# Designing a nanobody against acylphosphatase

The target is acylphosphatase from Lactobacillus johnsonii.

Target sequence: MKTVTMRVTGLVQGVGFRWTTQMIAQELGITGTVKNNPDGSVSIVAQGDELPLEHFIKKIKASPSVAAHVDHVDLKIIPNTEKFTRFSVVY

Starting nanobody, numbered sequentially along the chain: QLQLVESGGGLVQAGGSLRLSCTASGSANSMGWFRQGPGKEREFVAYIIVREGSTYYADSVKGRFTISRDNAKNTLYLQMNSLKSEDTAVYYCAAEGPGGGRSYDVWGKGTRVTVSS

Modelled complex:
Amino acid sequence: MKTVTMRVTGLVQGVGFRWTTQMIAQELGITGTVKNNPDGSVSIVAQGDELPLEHFIKKIKASPSVAAHVDHVDLKIIPNTEKFTRFSVVY
Amino acid sequence: QLQLVESGGGLVQAGGSLRLSCTASGSANSMGWFRQGPGKEREFVAYIIVREGSTYYADSVKGRFTISRDNAKNTLYLQMNSLKSEDTAVYYCAAEGPGGGRSYDVWGKGTRVTVSS
Repeated sequence: MKTVTMRVTGLVQGVGFRWTTQMIAQELGITGTVKNNPDGSVSIVAQGDELPLEHFIKKIKASPSVAAHVDHVDLKIIPNTEKFTRFSVVY
Repeated sequence: QLQLVESGGGLVQAGGSLRLSCTASGSANSMGWFRQGPGKEREFVAYIIVREGSTYYADSVKGRFTISRDNAKNTLYLQMNSLKSEDTAVYYCAAEGPGGGRSYDVWGKGTRVTVSS
């Protein structure tokens, strides 16, 4: 089990990005959070098994919806100090 | 602020059709339908990007459900065909406001759809 943070920049707010991200996480068994940031970027915390988590990251980098355009993903692996039981949109 | 009102839910026989409506009191960047079946988490059904008209569907409903919008009436529709018992749920209309700093989701109260065999 790994935990990553992702800061996603591009056309990613107001385009269903959080909703589609939550859908993908639920399909892959990924837990964590997603939120819009004040600067127009999106922050994700994603926790799961290595292979599903890699699939999740790839789907986010490829843009989870046609309306969104992902310019950059700043990915960091972080310690498993917090356990998530679901994937939530937070504010 | 922005308010969403769903209508069109009801009891329908398997294989039948039903059309849900959602009227918005104001502007939204995207609108969508979610559903929550008995004992399940709320799940995505479909959404539309208001300006572009681009549509997206969950795999479980592709080919059976169609999302559309009447821009003049500020009304979102979900046409549900070939209904199955697993489509039984409370259906919620949702809207995504503008981004940048404070994003928000607005949810309707829901409309119940029951599919009988």

All structures and binding outcomes here come from computation, not experiment.

## Trial 1

Q: With the starting nanobody as the template, what does G99L+G101F do?

A: Predicted binding is weaker. Both binder glycines skim target Q13, and G101 also grazes target N37 and P38. The variant has no reliable placement. The loop may need flexibility, but the two replacements cannot be judged separately.

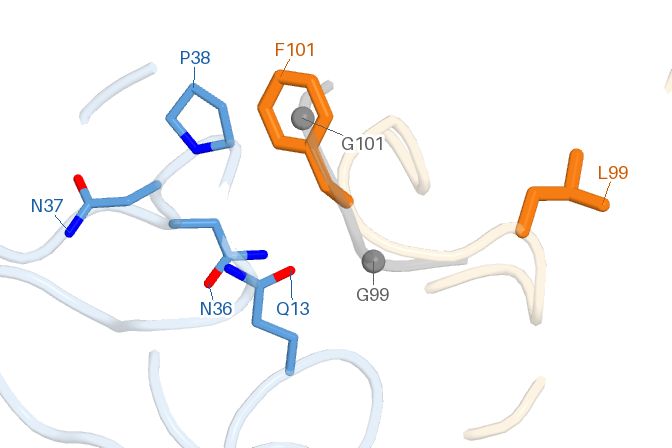
G99L+G101F is shown near target Q13, N36, N37 and P38, with old side chains gray, new ones orange and target residues blue. These views use one predicted model apiece and draw its polar contacts as dashes; the text follows the consensus of the predictions, so the two can differ.

## Trial 2

Q: How does the template respond to E96Y+G101S?

A: The pair is predicted to impair binding. Binder E96 forms a salt bridge with target R18, hydrogen bonds to the backbone of G14 and G16, and rests against G14 and W19. Losing its charge plausibly matters more than changing the lightly engaged G101, though the variant's position is uncertain.

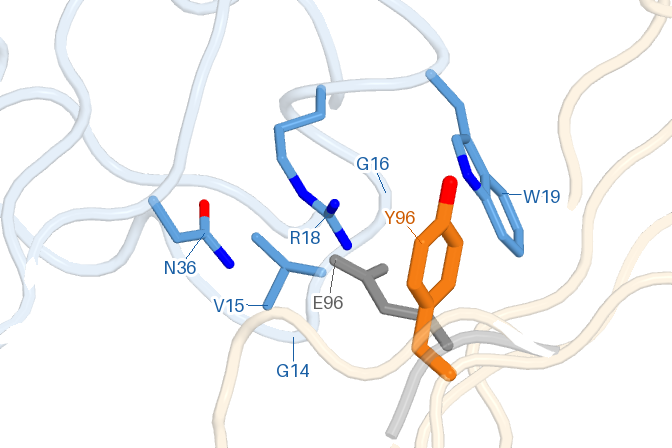
E96Y is overlaid on the template's pose beside target G14, G16, R18 and W19.

## Trial 3

Q: What happens when Y47R trades an aromatic ring for a positive charge?

A: By the model, the nanobody is less likely to bind. Its Y47 lies against target G16 and W19 and hydrogen bonds to the V15 backbone. No dependable pose emerges with arginine, whose charge may be costly to bury beside tryptophan.

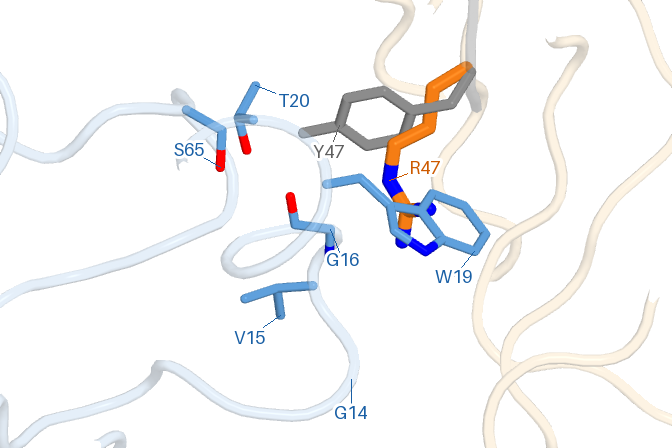
Y47R is overlaid on the template's pose near target V15, G16 and W19.

## Trial 4

Q: What if the ring grows instead, in Y47W+G101A?

A: This pair is predicted to be damaging, and the complex cannot be modelled with confidence. Tryptophan lacks tyrosine's hydroxyl and may crowd target G16 and W19, although the alanine could also contribute.

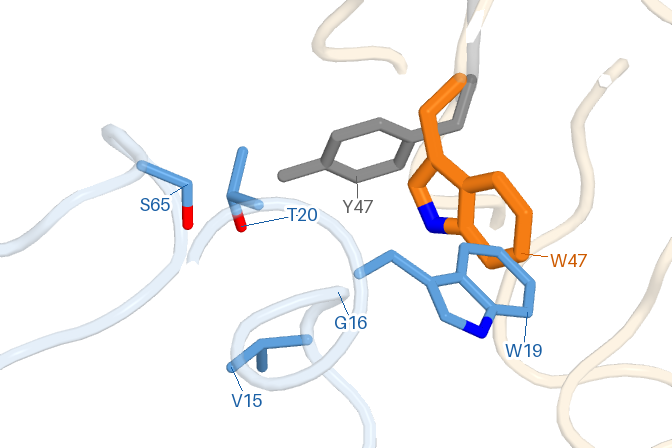
Y47W is superimposed on the template's pose beside target V15, G16, W19 and T20.

## Trial 5

Q: What does G99H do on its own?

A: It weakens predicted binding. Binder G99 only brushes target Q13, yet histidine leaves the nanobody without a convincing pose. So faint a contact explains little; perhaps the loop needs glycine's small size or backbone freedom here.

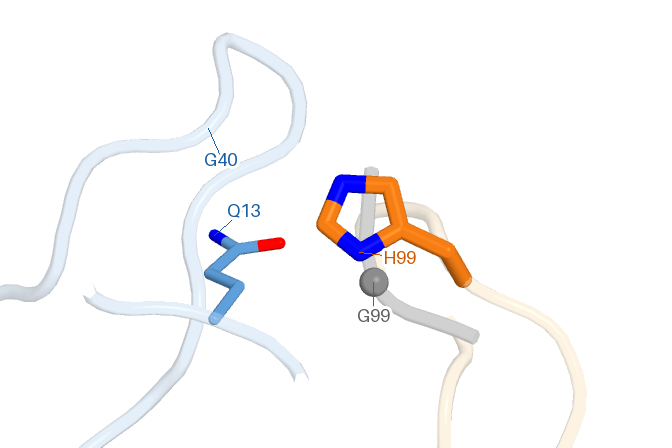
G99H is shown with target Q13 and G40.

## Trial 6

Q: And G100N, one position along?

A: The replacement is predicted to be tolerated, with about the same result, so the template stays. The backbone of binder G100 hydrogen bonds to target Q13, whereas asparagine merely grazes Q13 and P38. That bond appears dispensable.

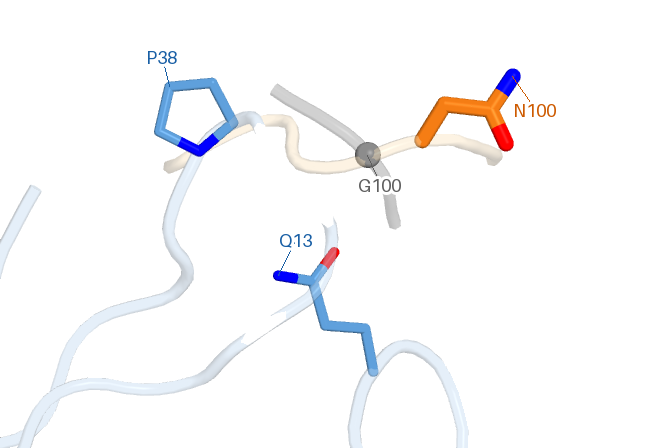
G100N is shown beside target Q13 and P38.

## Trial 7

Q: How does I49F+G101S fare?

A: Predicted binding is weaker. Binder I49 nestles against the nonpolar target residues V15 and A67, while the variant has no trustworthy placement. Phenylalanine is also hydrophobic, so its shape may be the difficulty, but the serine's effect is not separated.

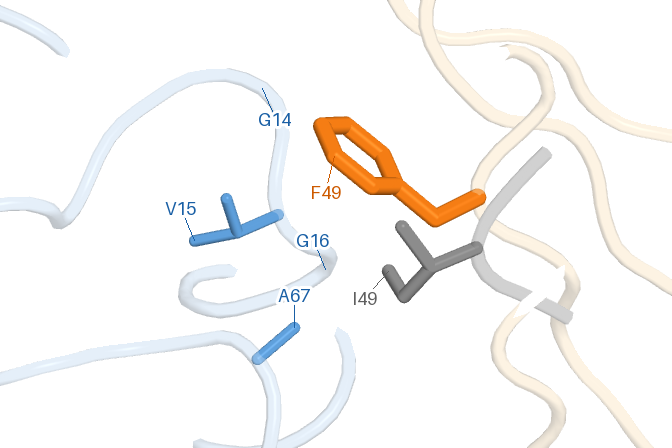
I49F is shown near target V15 and A67.

## Trial 8

Q: What does E96Y do when G101 is left alone?

A: It is predicted to be damaging by itself, again with no settled pose. Trial 2 therefore needs no contribution from serine to explain its direction. The likely cost is the salt bridge to target R18, along with the bonds to the G14 and G16 backbone.

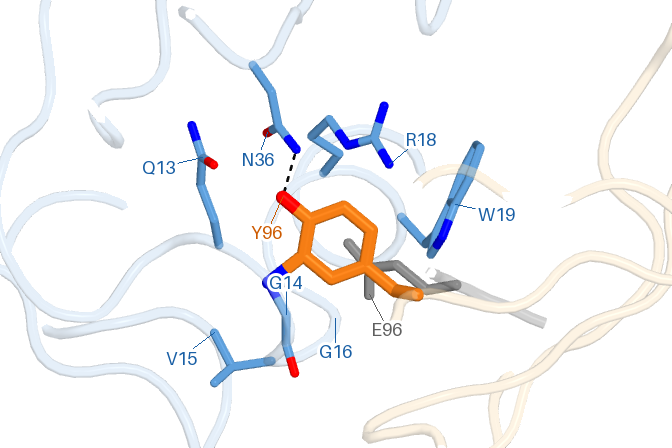
E96Y is shown among target G14, G16, R18 and W19.

## Trial 9

Q: What follows from the smaller side chain of Y47L?

A: Predicted binding is stronger, and this design becomes the template. Leucine keeps the contact with target W19 but gives up G16 and the hydrogen bond to V15. Elsewhere, binder N29 gains a bond to the target G14 backbone, and binder E52 and Y56 reach target A67 and T20 respectively, while binder S103 stops packing against N36. A compact hydrophobic residue may let the surfaces settle together better than tyrosine, arginine or tryptophan does.

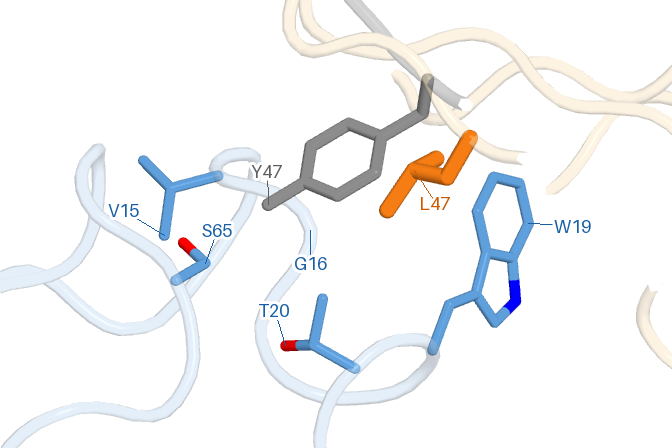
Y47L is shown with target V15, G16, W19 and T20.

## Trial 10

Q: What does L47Y+V50F do to this template?

A: It makes binding less likely, by the model, and leaves the pose unresolved. Undoing the leucine beside target W19 could be reason enough. Binder V50 has no consistent target contact, and the effect of replacing it remains unknown.

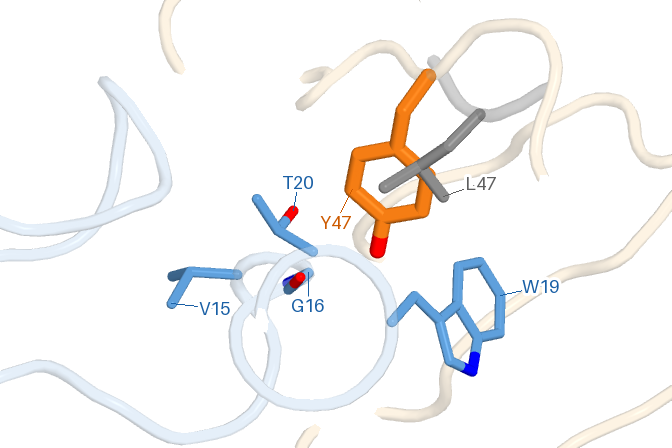
L47Y is shown near target V15, G16, W19 and T20.

## Trial 11

Q: What comes of S30V+Y56M?

A: The pair is predicted to be advantageous, and both replacements enter the template. Binder S30 only skims target G16 and W19, whereas valine packs against V15 and W19. Methionine keeps tyrosine's contacts with target T20 and S65 and adds P64, but loses M23 and the bond to the V66 backbone.

Binder E96 and D105 gain hydrogen bonds to the target V15 backbone and W19 respectively, while binder E52 and D59 lose their packing against A67 and E27. Better nonpolar fit is a reasonable inference, though neither replacement earns the credit alone.

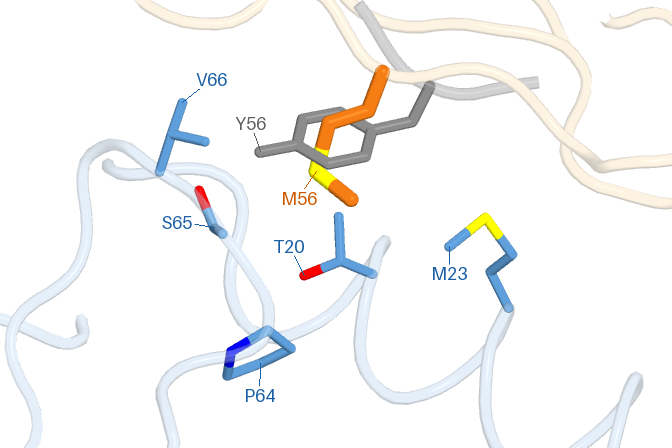
Y56M is shown with target T20, M23, P64, S65 and V66.

## Trial 12

Q: What happens when D105Y puts a ring near the target's aromatic residues?

A: Predicted binding is far weaker. Binder D105 makes a salt bridge with target R18 and hydrogen bonds to W19 and Y91. Tyrosine yields no credible pose, probably because a large neutral ring cannot reproduce the network around a short carboxylate.

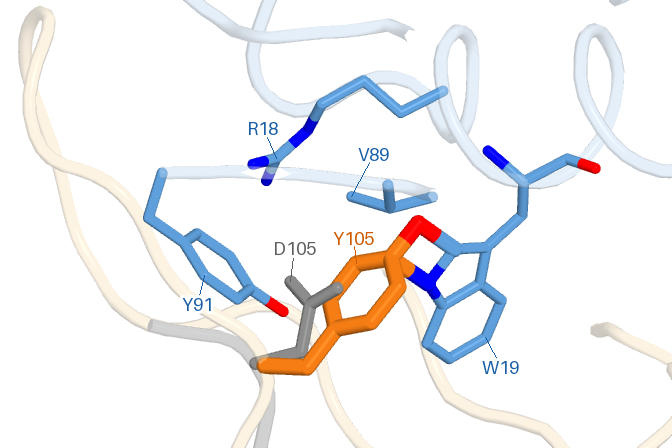
D105Y is shown beside target R18, W19, V89 and Y91.

## Trial 13

Q: How does the nonpolar replacement E96L fare?

A: It is predicted to impair binding severely, and no firm placement emerges. Leucine could in principle pack against target W19 as glutamate does, but its side chain cannot pair with R18 or bond to the V15 and G16 backbone. Together with E96Y, this suggests that the acidic group is what matters.

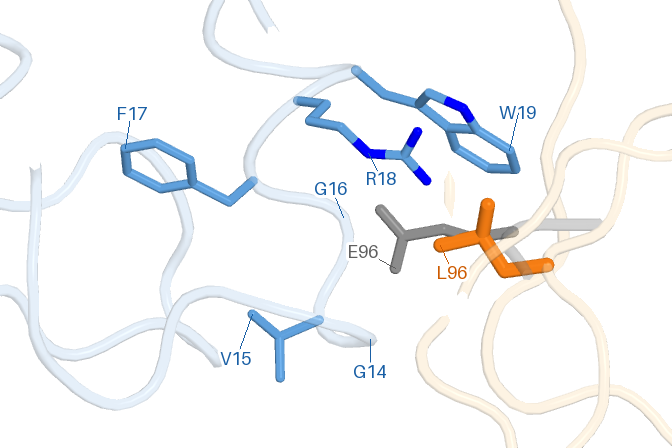
E96L is shown among target V15, G16, R18 and W19.

## Trial 14

Q: What does an added acid, Y104E, do?

A: By the model, the nanobody is more likely to bind, and the template takes the replacement. Both side chains rest against target Y91, and the backbone of binder R42 gains a hydrogen bond to target Q26. The local contacts do not explain the gain.

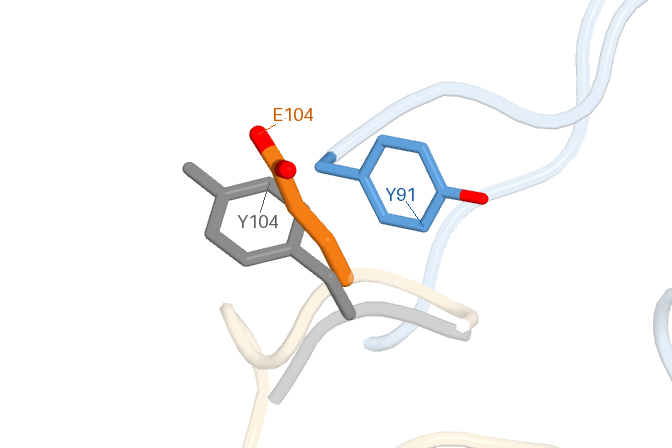
Y104E is shown with target Y91.

## Trial 15

Q: What about a positive charge in the loop, G101K?

A: Predicted binding is essentially unchanged, and the template keeps glycine. Binder G101 grazes target Q13, N36 and N37, while lysine finds no lasting partner and may face solvent. Binder V30 and E96 gain packing against target G16, and the binder S103 backbone bonds to R18, but I49 loses target V15.

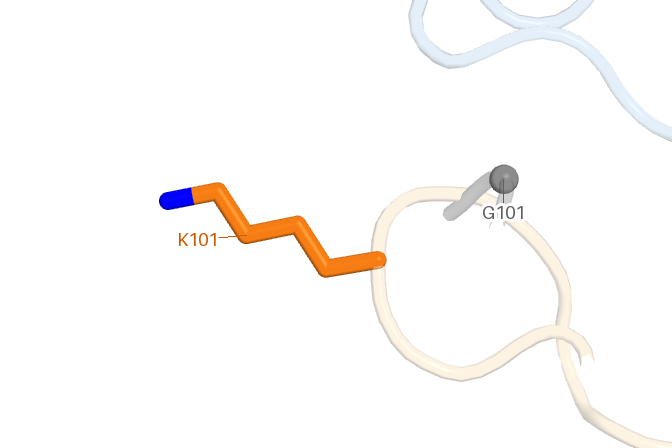
G101K is shown with the old binder laid onto the new pose and no target residue near enough to draw.

## Trial 16

Q: What results from S54I+E104R, which includes a charge reversal?

A: The pair is predicted to improve binding and joins the template. Binder S54 hardly reaches target V66, whereas isoleucine packs against A67. Arginine lies against target Y91, as glutamate does. The backbones of binder G100 and G101 gain hydrogen bonds to target N36, and G100 also bonds to the G14 backbone. Binder I49 loses target A67, and E96 loses its bond to V15. The new packing and a better seated loop may both help, but neither replacement is tested alone.

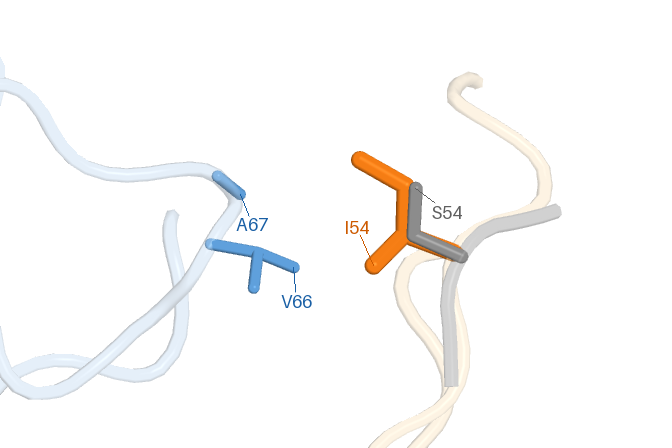
S54I is shown beside target V66 and A67.

## Trial 17

Q: How does M31L+D105W turn out?

A: It is predicted to be highly damaging, with no reliable pose, so the template stands. Binder M31 only brushes target W19, whereas D105 ties together R18, W19 and Y91. Given D105Y, loss of the aspartate is the likelier cause, though M31L may contribute.

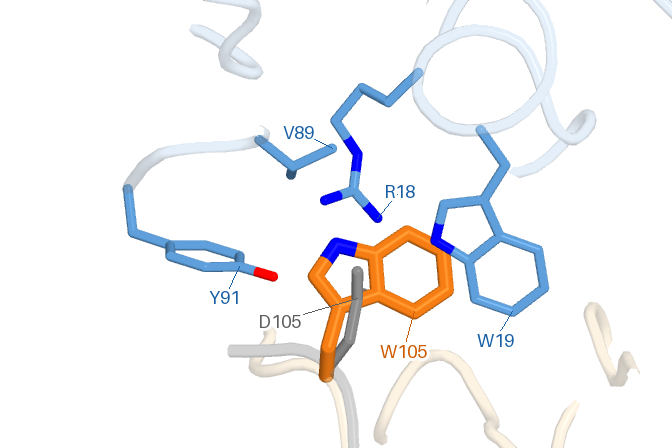
D105W is overlaid on the template's pose near target R18, W19, V89 and Y91.

## What the target wants

The best design comes from trial 16 and carries S30V+Y47L+S54I+Y56M+Y104R. Its predicted binding is far stronger than the starting nanobody's, and its interface is modelled with confidence.

Final sequence: QLQLVESGGGLVQAGGSLRLSCTASGSANVMGWFRQGPGKEREFVALIIVREGITMYADSVKGRFTISRDNAKNTLYLQMNSLKSEDTAVYYCAAEGPGGGRSRDVWGKGTRVTVSS

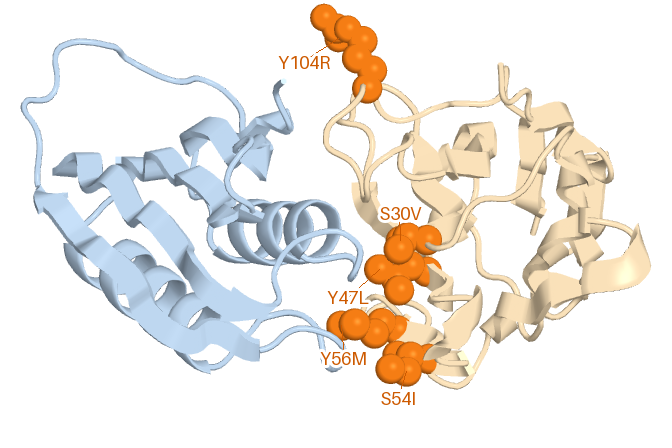
The final complex is shown with the target pale blue, the binder pale orange and the side chains that differ from the start as orange spheres.

Above all, the predictions favor acidic side chains at binder positions 96 and 105. Both form salt bridges with target R18 and lie against W19, and D105 also hydrogen bonds to W19 and Y91.

Around target W19, they favor a nonpolar surface made of binder V30, F34, L47 and A94, with leucine the best residue tried at 47. Hydrophobic contacts extend outward, with binder F44 on target M23, I49 on V15, I54 on A67, and M56 on T20, S65 and V66. Support for V30, I54 and M56 comes only from paired replacements.

The binder's glycine-rich loop meets target G14 and N36 through its backbone. G100N and G101K are tolerated on earlier templates, without predicted benefit. Binder position 104 touches target Y91 as tyrosine, glutamate or arginine, so no particular charge seems required there.

The predictions argue against trading either key acid for an aromatic or aliphatic residue, placing a large or positively charged side chain at 47, or adding bulk at 99 and, less certainly, at 49.